# A helical minibinder against a DUF2255 family protein

The target was a DUF2255 family protein from Bacteroidota, possibly a single domain of it. Its site combined a short strand, helical segments and loops, with tryptophan and tyrosine rings among polar side chains.

Target sequence: MNPMKQQQFPADFIEYLRSYTLVGVKGGTARETFLNIWMVEVAGRVFARSWAKSNKSWFTAFLEEGAGQLQYGQRVLNVRGVQTHDAELNLLIDDAYKAKYTQEHNLPYVAGITQPEYHYYTMEFIFDGLPA

Starting binder, 75 residues: QSLRGYTKEAAIRLLEEVERLAKEWERRRGRSPSRDTQDIIQQAKQILEGDEIPSEALLRVVIEGLRSAREELRQ

In silico complex, binder last:
Amino acid sequence: MNPMKQQQFPADFIEYLRSYTLVGVKGGTARETFLNIWMVEVAGRVFARSWAKSNKSWFTAFLEEGAGQLQYGQRVLNVRGVQTHDAELNLLIDDAYKAKYTQEHNLPYVAGITQPEYHYYTMEFIFDGLPA
Amino acid sequence: QSLRGYTKEAAIRLLEEVERLAKEWERRRGRSPSRDTQDIIQQAKQILEGDEIPSEALLRVVIEGLRSAREELRQ
Repeated sequence: MNPMKQQQFPADFIEYLRSYTLVGVKGGTARETFLNIWMVEVAGRVFARSWAKSNKSWFTAFLEEGAGQLQYGQRVLNVRGVQTHDAELNLLIDDAYKAKYTQEHNLPYVAGITQPEYHYYTMEFIFDGLPA
Repeated sequence: QSLRGYTKEAAIRLLEEVERLAKEWERRRGRSPSRDTQDIIQQAKQILEGDEIPSEALLRVVIEGLRSAREELRQ
């Protein structure tokens, strides 16, 4: 049996994702400001989609830098970002958005971010340790 | 509501107004605005960042949401 080689997200982060609508994100570690975004979990894996399709977004910062940080409450995690290309996984991510963001004011945004055009702008975050 | 004005520029101006009102509201009330209002503001910020111009349909959703947030924040 091969042991797990990837670091898993802290359990309190996964619990946070299941309880709160927003997580702070930034590409790289030198920037001072987090942007609060929607974020979902699928079977212990963590994903977010970008509304922005330009080269000036948190999504493109992760594509360029490969790494960045997430913020939840007063805690910060180092993460890597990997663009998601798996079509079946993207459908599960659609379902995760629809299941998490059920308040009436959120429904138009859920309908938007689950359109096929946003599958291309899907990032998986991989836990990469606690900051120093 | 105006039949004109679902533009990115209008949405940005409204977002700036709503963000200012949210800071004032928090100062007056000593607490954060409702979760609904916070979500609306954060979605608007994400949708309006960058150089692209969102569709008119998406801009309408953003502007209508921000107007709803503004109503809470004026209380």

Every structure and every effect on binding described here was computed, not measured.

The binder's second helix initially ran from the target's T21 and H105 toward its W38, W51 and Y109, with the following loop and third helix completing the interface. Each variant was built on the best design so far, called the current lead, and compared with it.

## Helix 2 and the following loop

The first variant combined D39N and Q46R. The binder's D39 had hydrogen-bonded to the target's T21 and H105, while Q46 had lain against the target's L35, I37 and W51 and bonded to its N36 backbone. The variant was predicted to bind far worse, and no reliable binding arrangement emerged. Arginine may have been too long for the niche that held glutamine, although the two edits could not be separated.

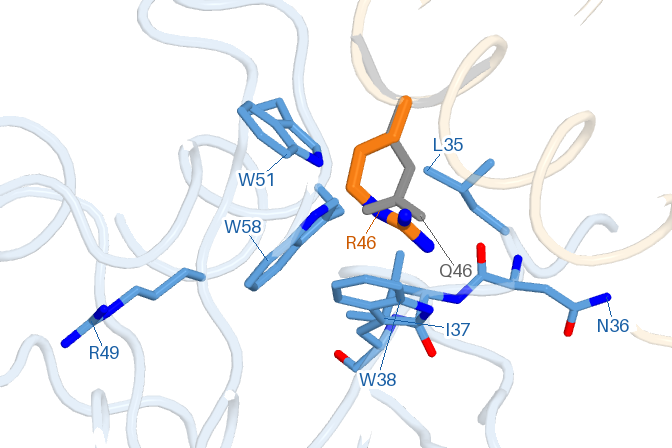
Q46R overlaid on the earlier design's pose near the target's L35, N36, I37 and W51, with the old side chain gray, the new one orange and target residues blue. The close-ups each come from a single predicted structure, whose polar contacts are dashed; some don't hold up in repeat predictions, and the text doesn't count them.

E52H and L58K came next. The binder's E52 had touched the target's K53 and bonded to its backbone, and L58 had rested on the target's W51. According to the prediction, the pair made the binder worse at holding the target. Its placement was uncertain, but removing an acid beside a lysine and putting a charge against tryptophan could each have been costly.

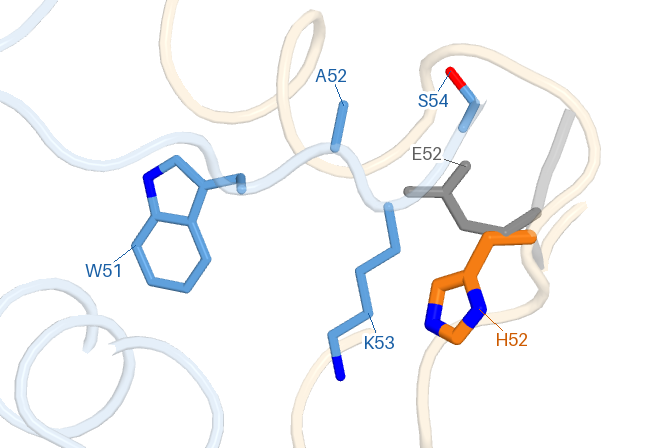
E52H beside the target's W51, A52, K53 and S54.

I47L and G50Y altered an isoleucine seated against the target's W51 and Y109 and a glycine that grazed its S54 and K56. Introduced into the current lead, they produced a large predicted loss in binding. The model could not settle the complex. Leucine branches differently from isoleucine, and tyrosine restricts a turn more than glycine does, so either might have spoiled the fit.

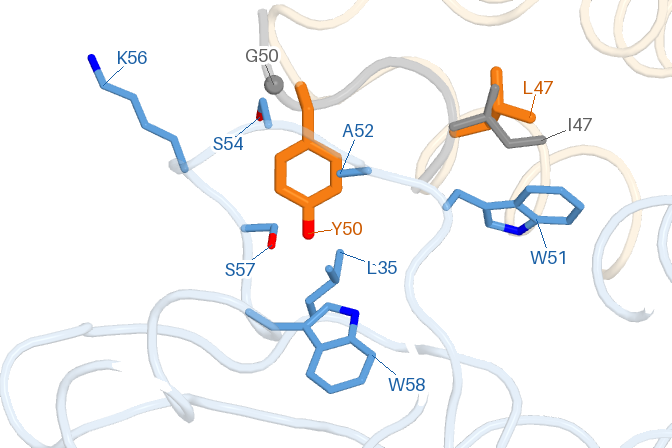
G50Y and I47L near the target's W51, S54 and K56.

Q42F and Q46F replaced two glutamines, the first touching the target's L22 and N36, the second its strand and W51. This variant was expected to bind far worse. It had no dependable pose, perhaps because the rigid rings needed more room and could not hydrogen-bond to the strand.

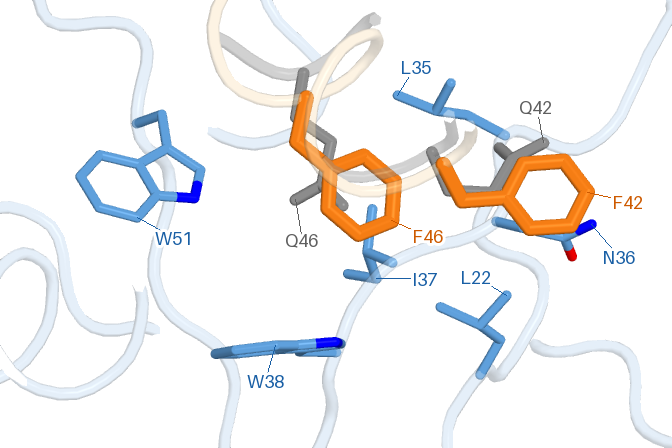
Q46F and Q42F alongside the target's L22, L35, N36, I37 and W51.

## Helix 3 and the aromatic patch

D36N, Q42N, E49T and L58F arrived together. The binder's D36 had bonded to the target's H105, Q42 had met its L22 and N36, E49 had brushed its L35 and K56 to W58, and L58 had covered its W51. The prediction was a weaker hold on the target. With the binder's position unresolved, the contacts did not explain why.

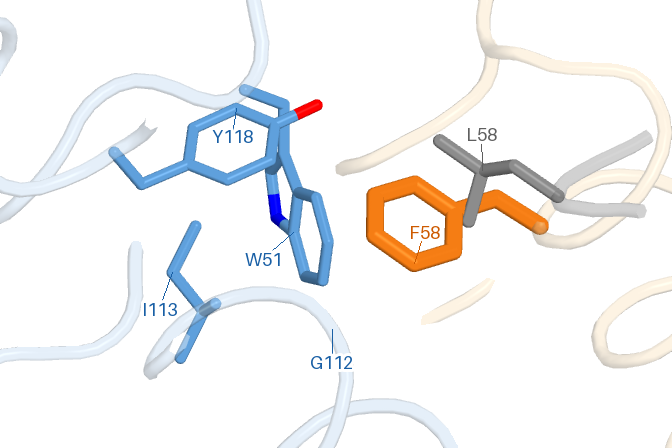
L58F near the target's W51, G112, I113 and Y118.

E49T was then paired with V61F, changing the lightly engaged loop glutamate and a valine nestled against the target's P108 and Y109. In the current lead, these edits brought a large computed loss. No trustworthy complex resulted. A phenyl ring may have overfilled the valine's space, though E49T could also have contributed.

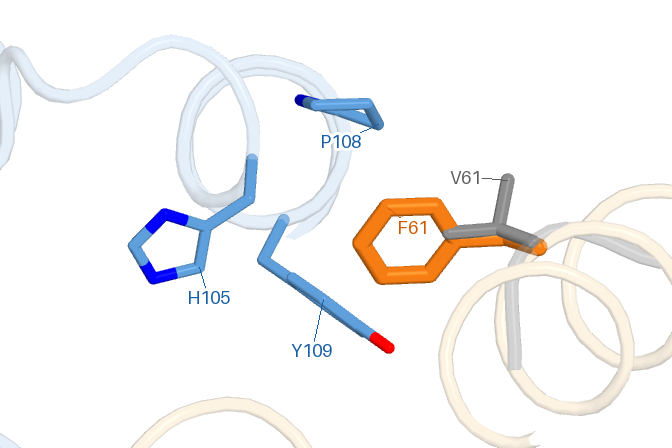
V61F overlaid on the earlier pose, facing the target's H105, P108 and Y109.

Another variant carried D39Y, Q43I, E49R and V61M. The binder's Q43 had touched the target's W38 and Y109 and bonded to its W51. D39 had bonded to the target's T21 and H105, E49 had skimmed its surface, and V61 had met its P108 and Y109. The variant was predicted to bind worse, and its orientation remained doubtful. Isoleucine could not have kept the tryptophan hydrogen bond, but that was only one possible cause.

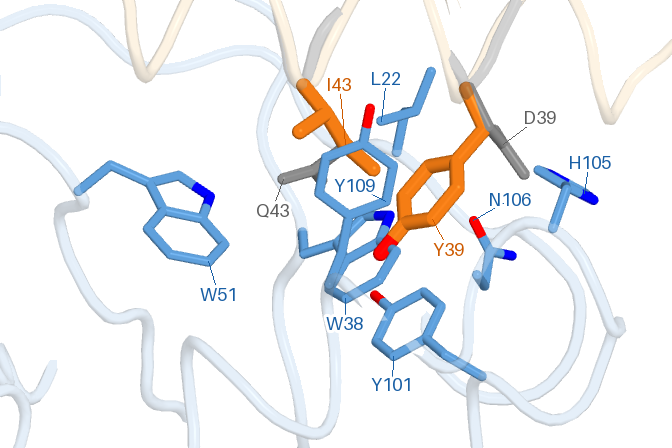
D39Y and Q43I overlaid on the earlier pose, among the target's W38, W51, H105 and Y109.

## The front of helix 2, and helix 1

R35D and Q43N changed an arginine lying against the target's T21 and the glutamine among its W38, W51 and Y109. According to the prediction, they made the binder far better at holding the target, and this variant became the current lead. The binder's D35 made no lasting contact, while N43 kept the glutamine's partners and its hydrogen bond. The shorter amide may have let the helix sit closer, or losing arginine may have eased the approach; neither edit was tested alone.

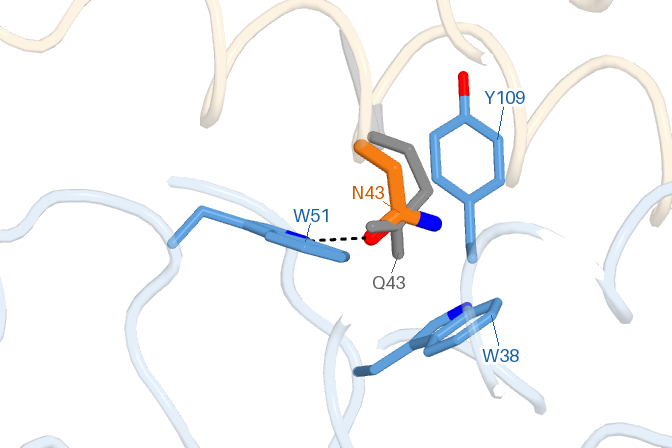
Q43N among the target's W38, W51 and Y109.

D36K and D39N followed. In the new lead, the binder's D36 had touched the target's Q103 and bonded to its H105, and D39 had bonded to its T21, W38 and N106. Added to that design, the pair produced a large predicted gain and was carried forward.

K36 leaned on the target's H105, while N39 bonded to its T21 and W38 and touched its L22 and N106. The binder's D35 now also bonded to T21, although I40 lost contact with H105. Thinning a cluster of acids may have helped, since a neutral amide is easier to bury than a carboxylate. D39N had also been in the first variant, so its value may have depended on the accompanying residues.

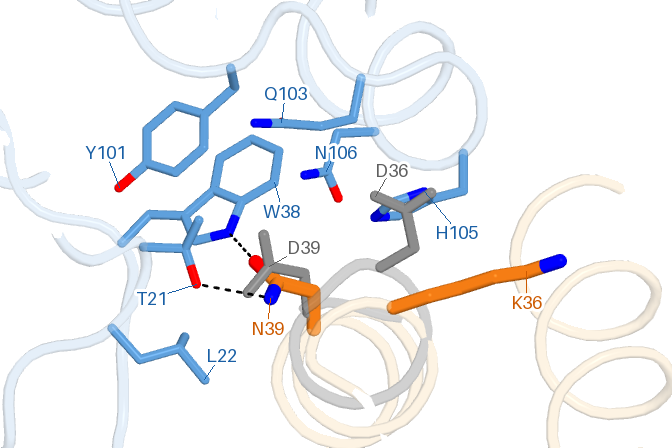
D39N and D36K near the target's T21, W38, H105 and N106.

G5P and E9A changed helix 1 residues that had no persistent contact with the target. The variant was predicted to bind about equally well, and the current lead was retained. The replacements also stayed clear of the target, which probably explained the indifference.

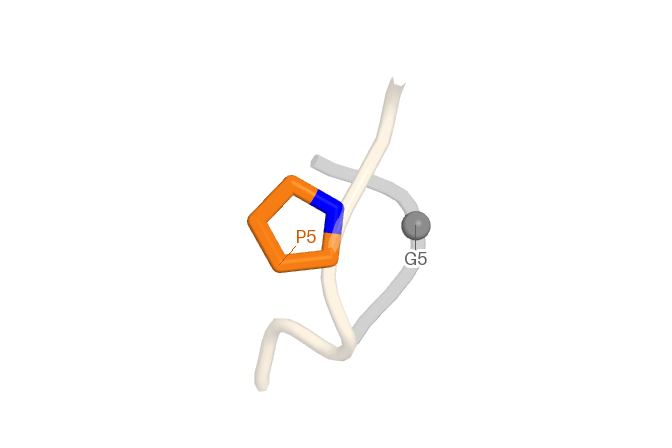
G5P, with no target residue close enough to be drawn.

## The back of helix 2 and its neighbours

I47S and E49D shortened the isoleucine against the target's W51 and Y109 and the glutamate, which now rested on its A52 and S57. The calculation made the binder far worse at holding the target. S47 scarcely reached the rings, and D49 kept only A52. The binder's L58 picked up the target's Y109, but N43 lost its bond to W51 and E52 its bond to the K53 backbone. Reduced hydrophobic cover and shorter reach plausibly loosened the region.

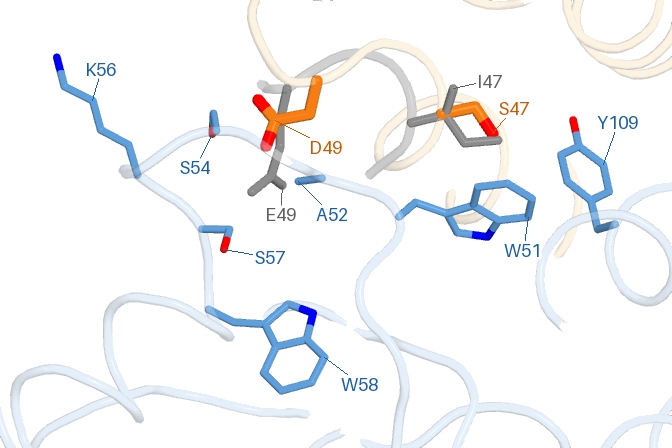
E49D and I47S near the target's W51, A52, S57 and Y109.

N39A, Q42T, I47L and L58V came as a set. The original residues had, respectively, bonded to the target's T21 and W38, touched its L22 and N36, met its W51 and Y109, and rested on its W51. Introduced into the current lead, the set produced a large predicted loss. No convincing pose was found, possibly because alanine gave up hydrogen bonds while the other edits reshaped the contact surface.

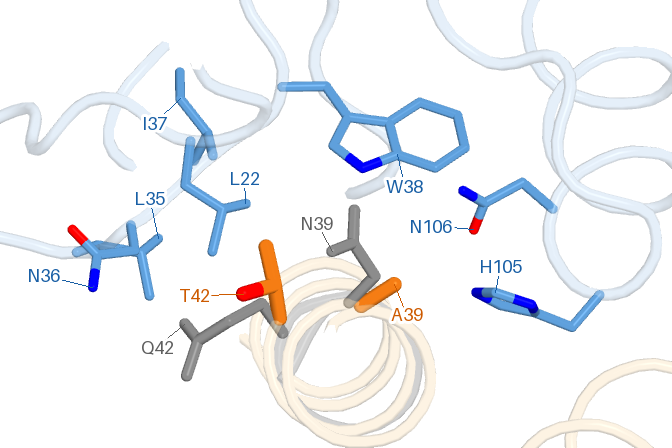
N39A and Q42T facing the target's L22, N36, W38 and N106.

Q46R returned with E52D. The binder's Q46 had bonded to the target's N36 backbone beside I37 and W51, and E52 had bonded to the target's K53 backbone and S54. The variant was expected to bind far worse and could not be placed reliably. This again suggested that arginine fitted poorly, although aspartate's shorter reach was another candidate.

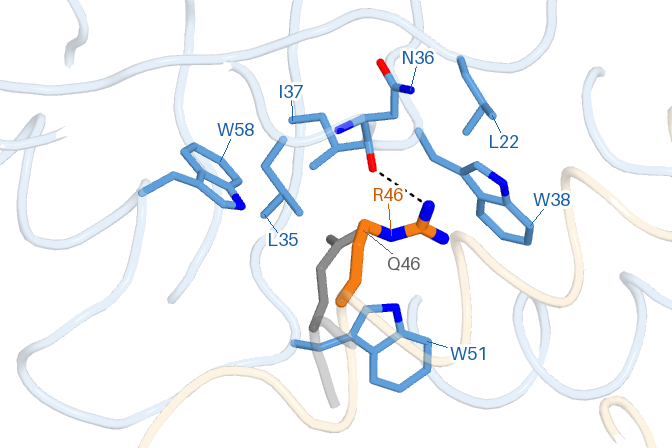
Q46R near the target's L35, N36, I37 and W51.

E9A, L14F, A44T and K45I changed residues with no regular target contact, apart from K45, which grazed the target's L35. According to the prediction, they improved the binder's hold, and the variant became the current lead. T44 brushed the target's Y109, and the other replacements made no sustained contact.

Elsewhere, the binder's N43 settled against the target's W51, Q46 reached its L35, and E49 bonded to its S54, while Q46 and E52 lost their bonds to its backbone. The benefit may have come indirectly, through a shift in how the helices sat.

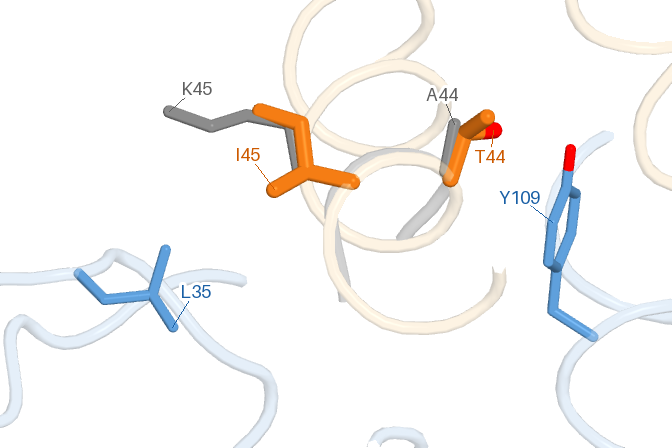
K45I and A44T near the target's L35 and Y109.

## The rims and the tryptophan pair

D35Q and L58W replaced the aspartate bonded to the target's T21 and the leucine on its W51. In the current lead, they caused a large computed loss in binding. Yet Q35 kept the bond, and the binder's W58 touched the target's W51, Y109 and G112 and bonded to its Y118. Q46 regained its backbone bond, while E49 lost its bond to the target's S54. These richer contacts did not explain the loss, though strain from the bulky ring was possible.

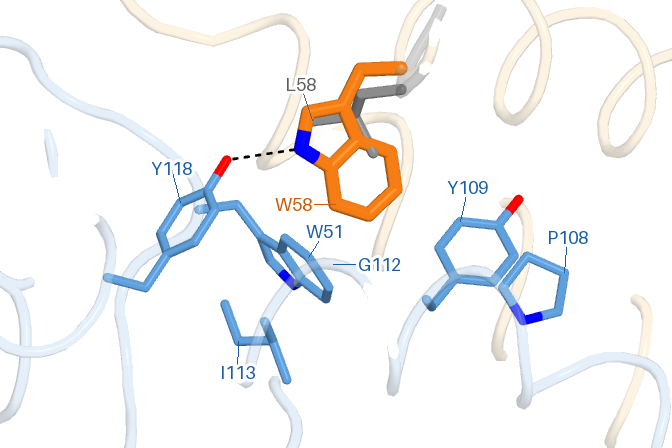
L58W among the target's W51, Y109, G112 and Y118.

Q38M and N43W changed a glutamine that skimmed the target's L22 and the asparagine bonded to its W51. The variant was predicted to bind far worse. M38 remained peripheral, and W43 touched the target's W38, W51 and Y109 without that bond. The binder's Q46 lost the target's I37, E49 its bond to S54, and E52 its salt bridge with K53. The large ring may have propped the surfaces apart.

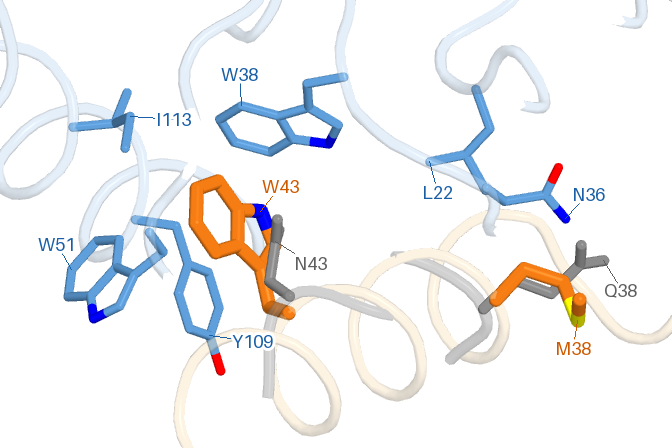
N43W and Q38M near the target's L22, W38, W51 and Y109.

D35T, N39Y, E49D and G50Y were also combined. The binder's D35 had bonded to the target's T21, N39 to its T21 and W38, and E49 to its S54, which G50 had grazed. According to the prediction, the edits made the binder far worse at holding the target. No credible arrangement emerged; crowding by either tyrosine or disrupted hydrogen bonds could have been responsible.

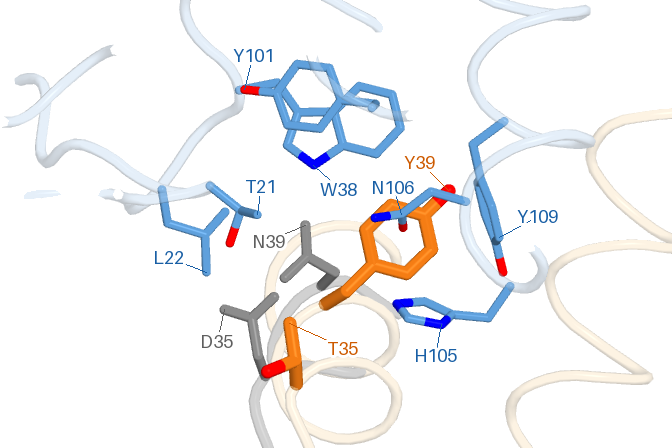
N39Y and D35T overlaid on the earlier pose, near the target's T21, L22, W38 and N106.

## The assembled interface

The best design carried E9A, L14F, R35D, D36K, D39N, Q43N, A44T and K45I. It was predicted to bind far better than the starting design, with a confidently modelled interface.

Final binder: QSLRGYTKAAAIRFLEEVERLAKEWERRRGRSPSDKTQNIIQNTIQILEGDEIPSEALLRVVIEGLRSAREELRQ

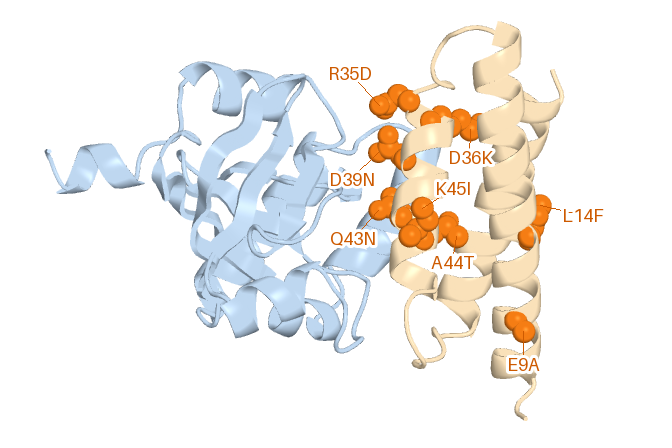
The final complex, with the target pale blue, the binder pale orange and side chains that differ from the start shown as orange spheres.

The predictions favored compact polar side chains along helix 2: the binder's N39 bonding to the target's T21 and W38, and N43 bonding to its W51 amid the aromatic rings. Beside them, D35 engaged the target's T21, K36 lay on its H105, and glutamines 42 and 46 followed its strand.

They also favored modest aliphatic residues, the binder's I47, L58 and V61, over the target's W51, P108 and Y109. In the loop, glutamates 49 and 52 had the length to reach the target's S54 and K53, although E52 sat near the like-charged target residue E117.

The substitutions to avoid, by these predictions, were aromatic rings at binder positions 39, 42, 43, 46, 50, 58 and 61, arginine at 46, serine or leucine at 47, and shortened loop acids. Because edits always came in groups, these were patterns across variants, and no single edit's effect was established.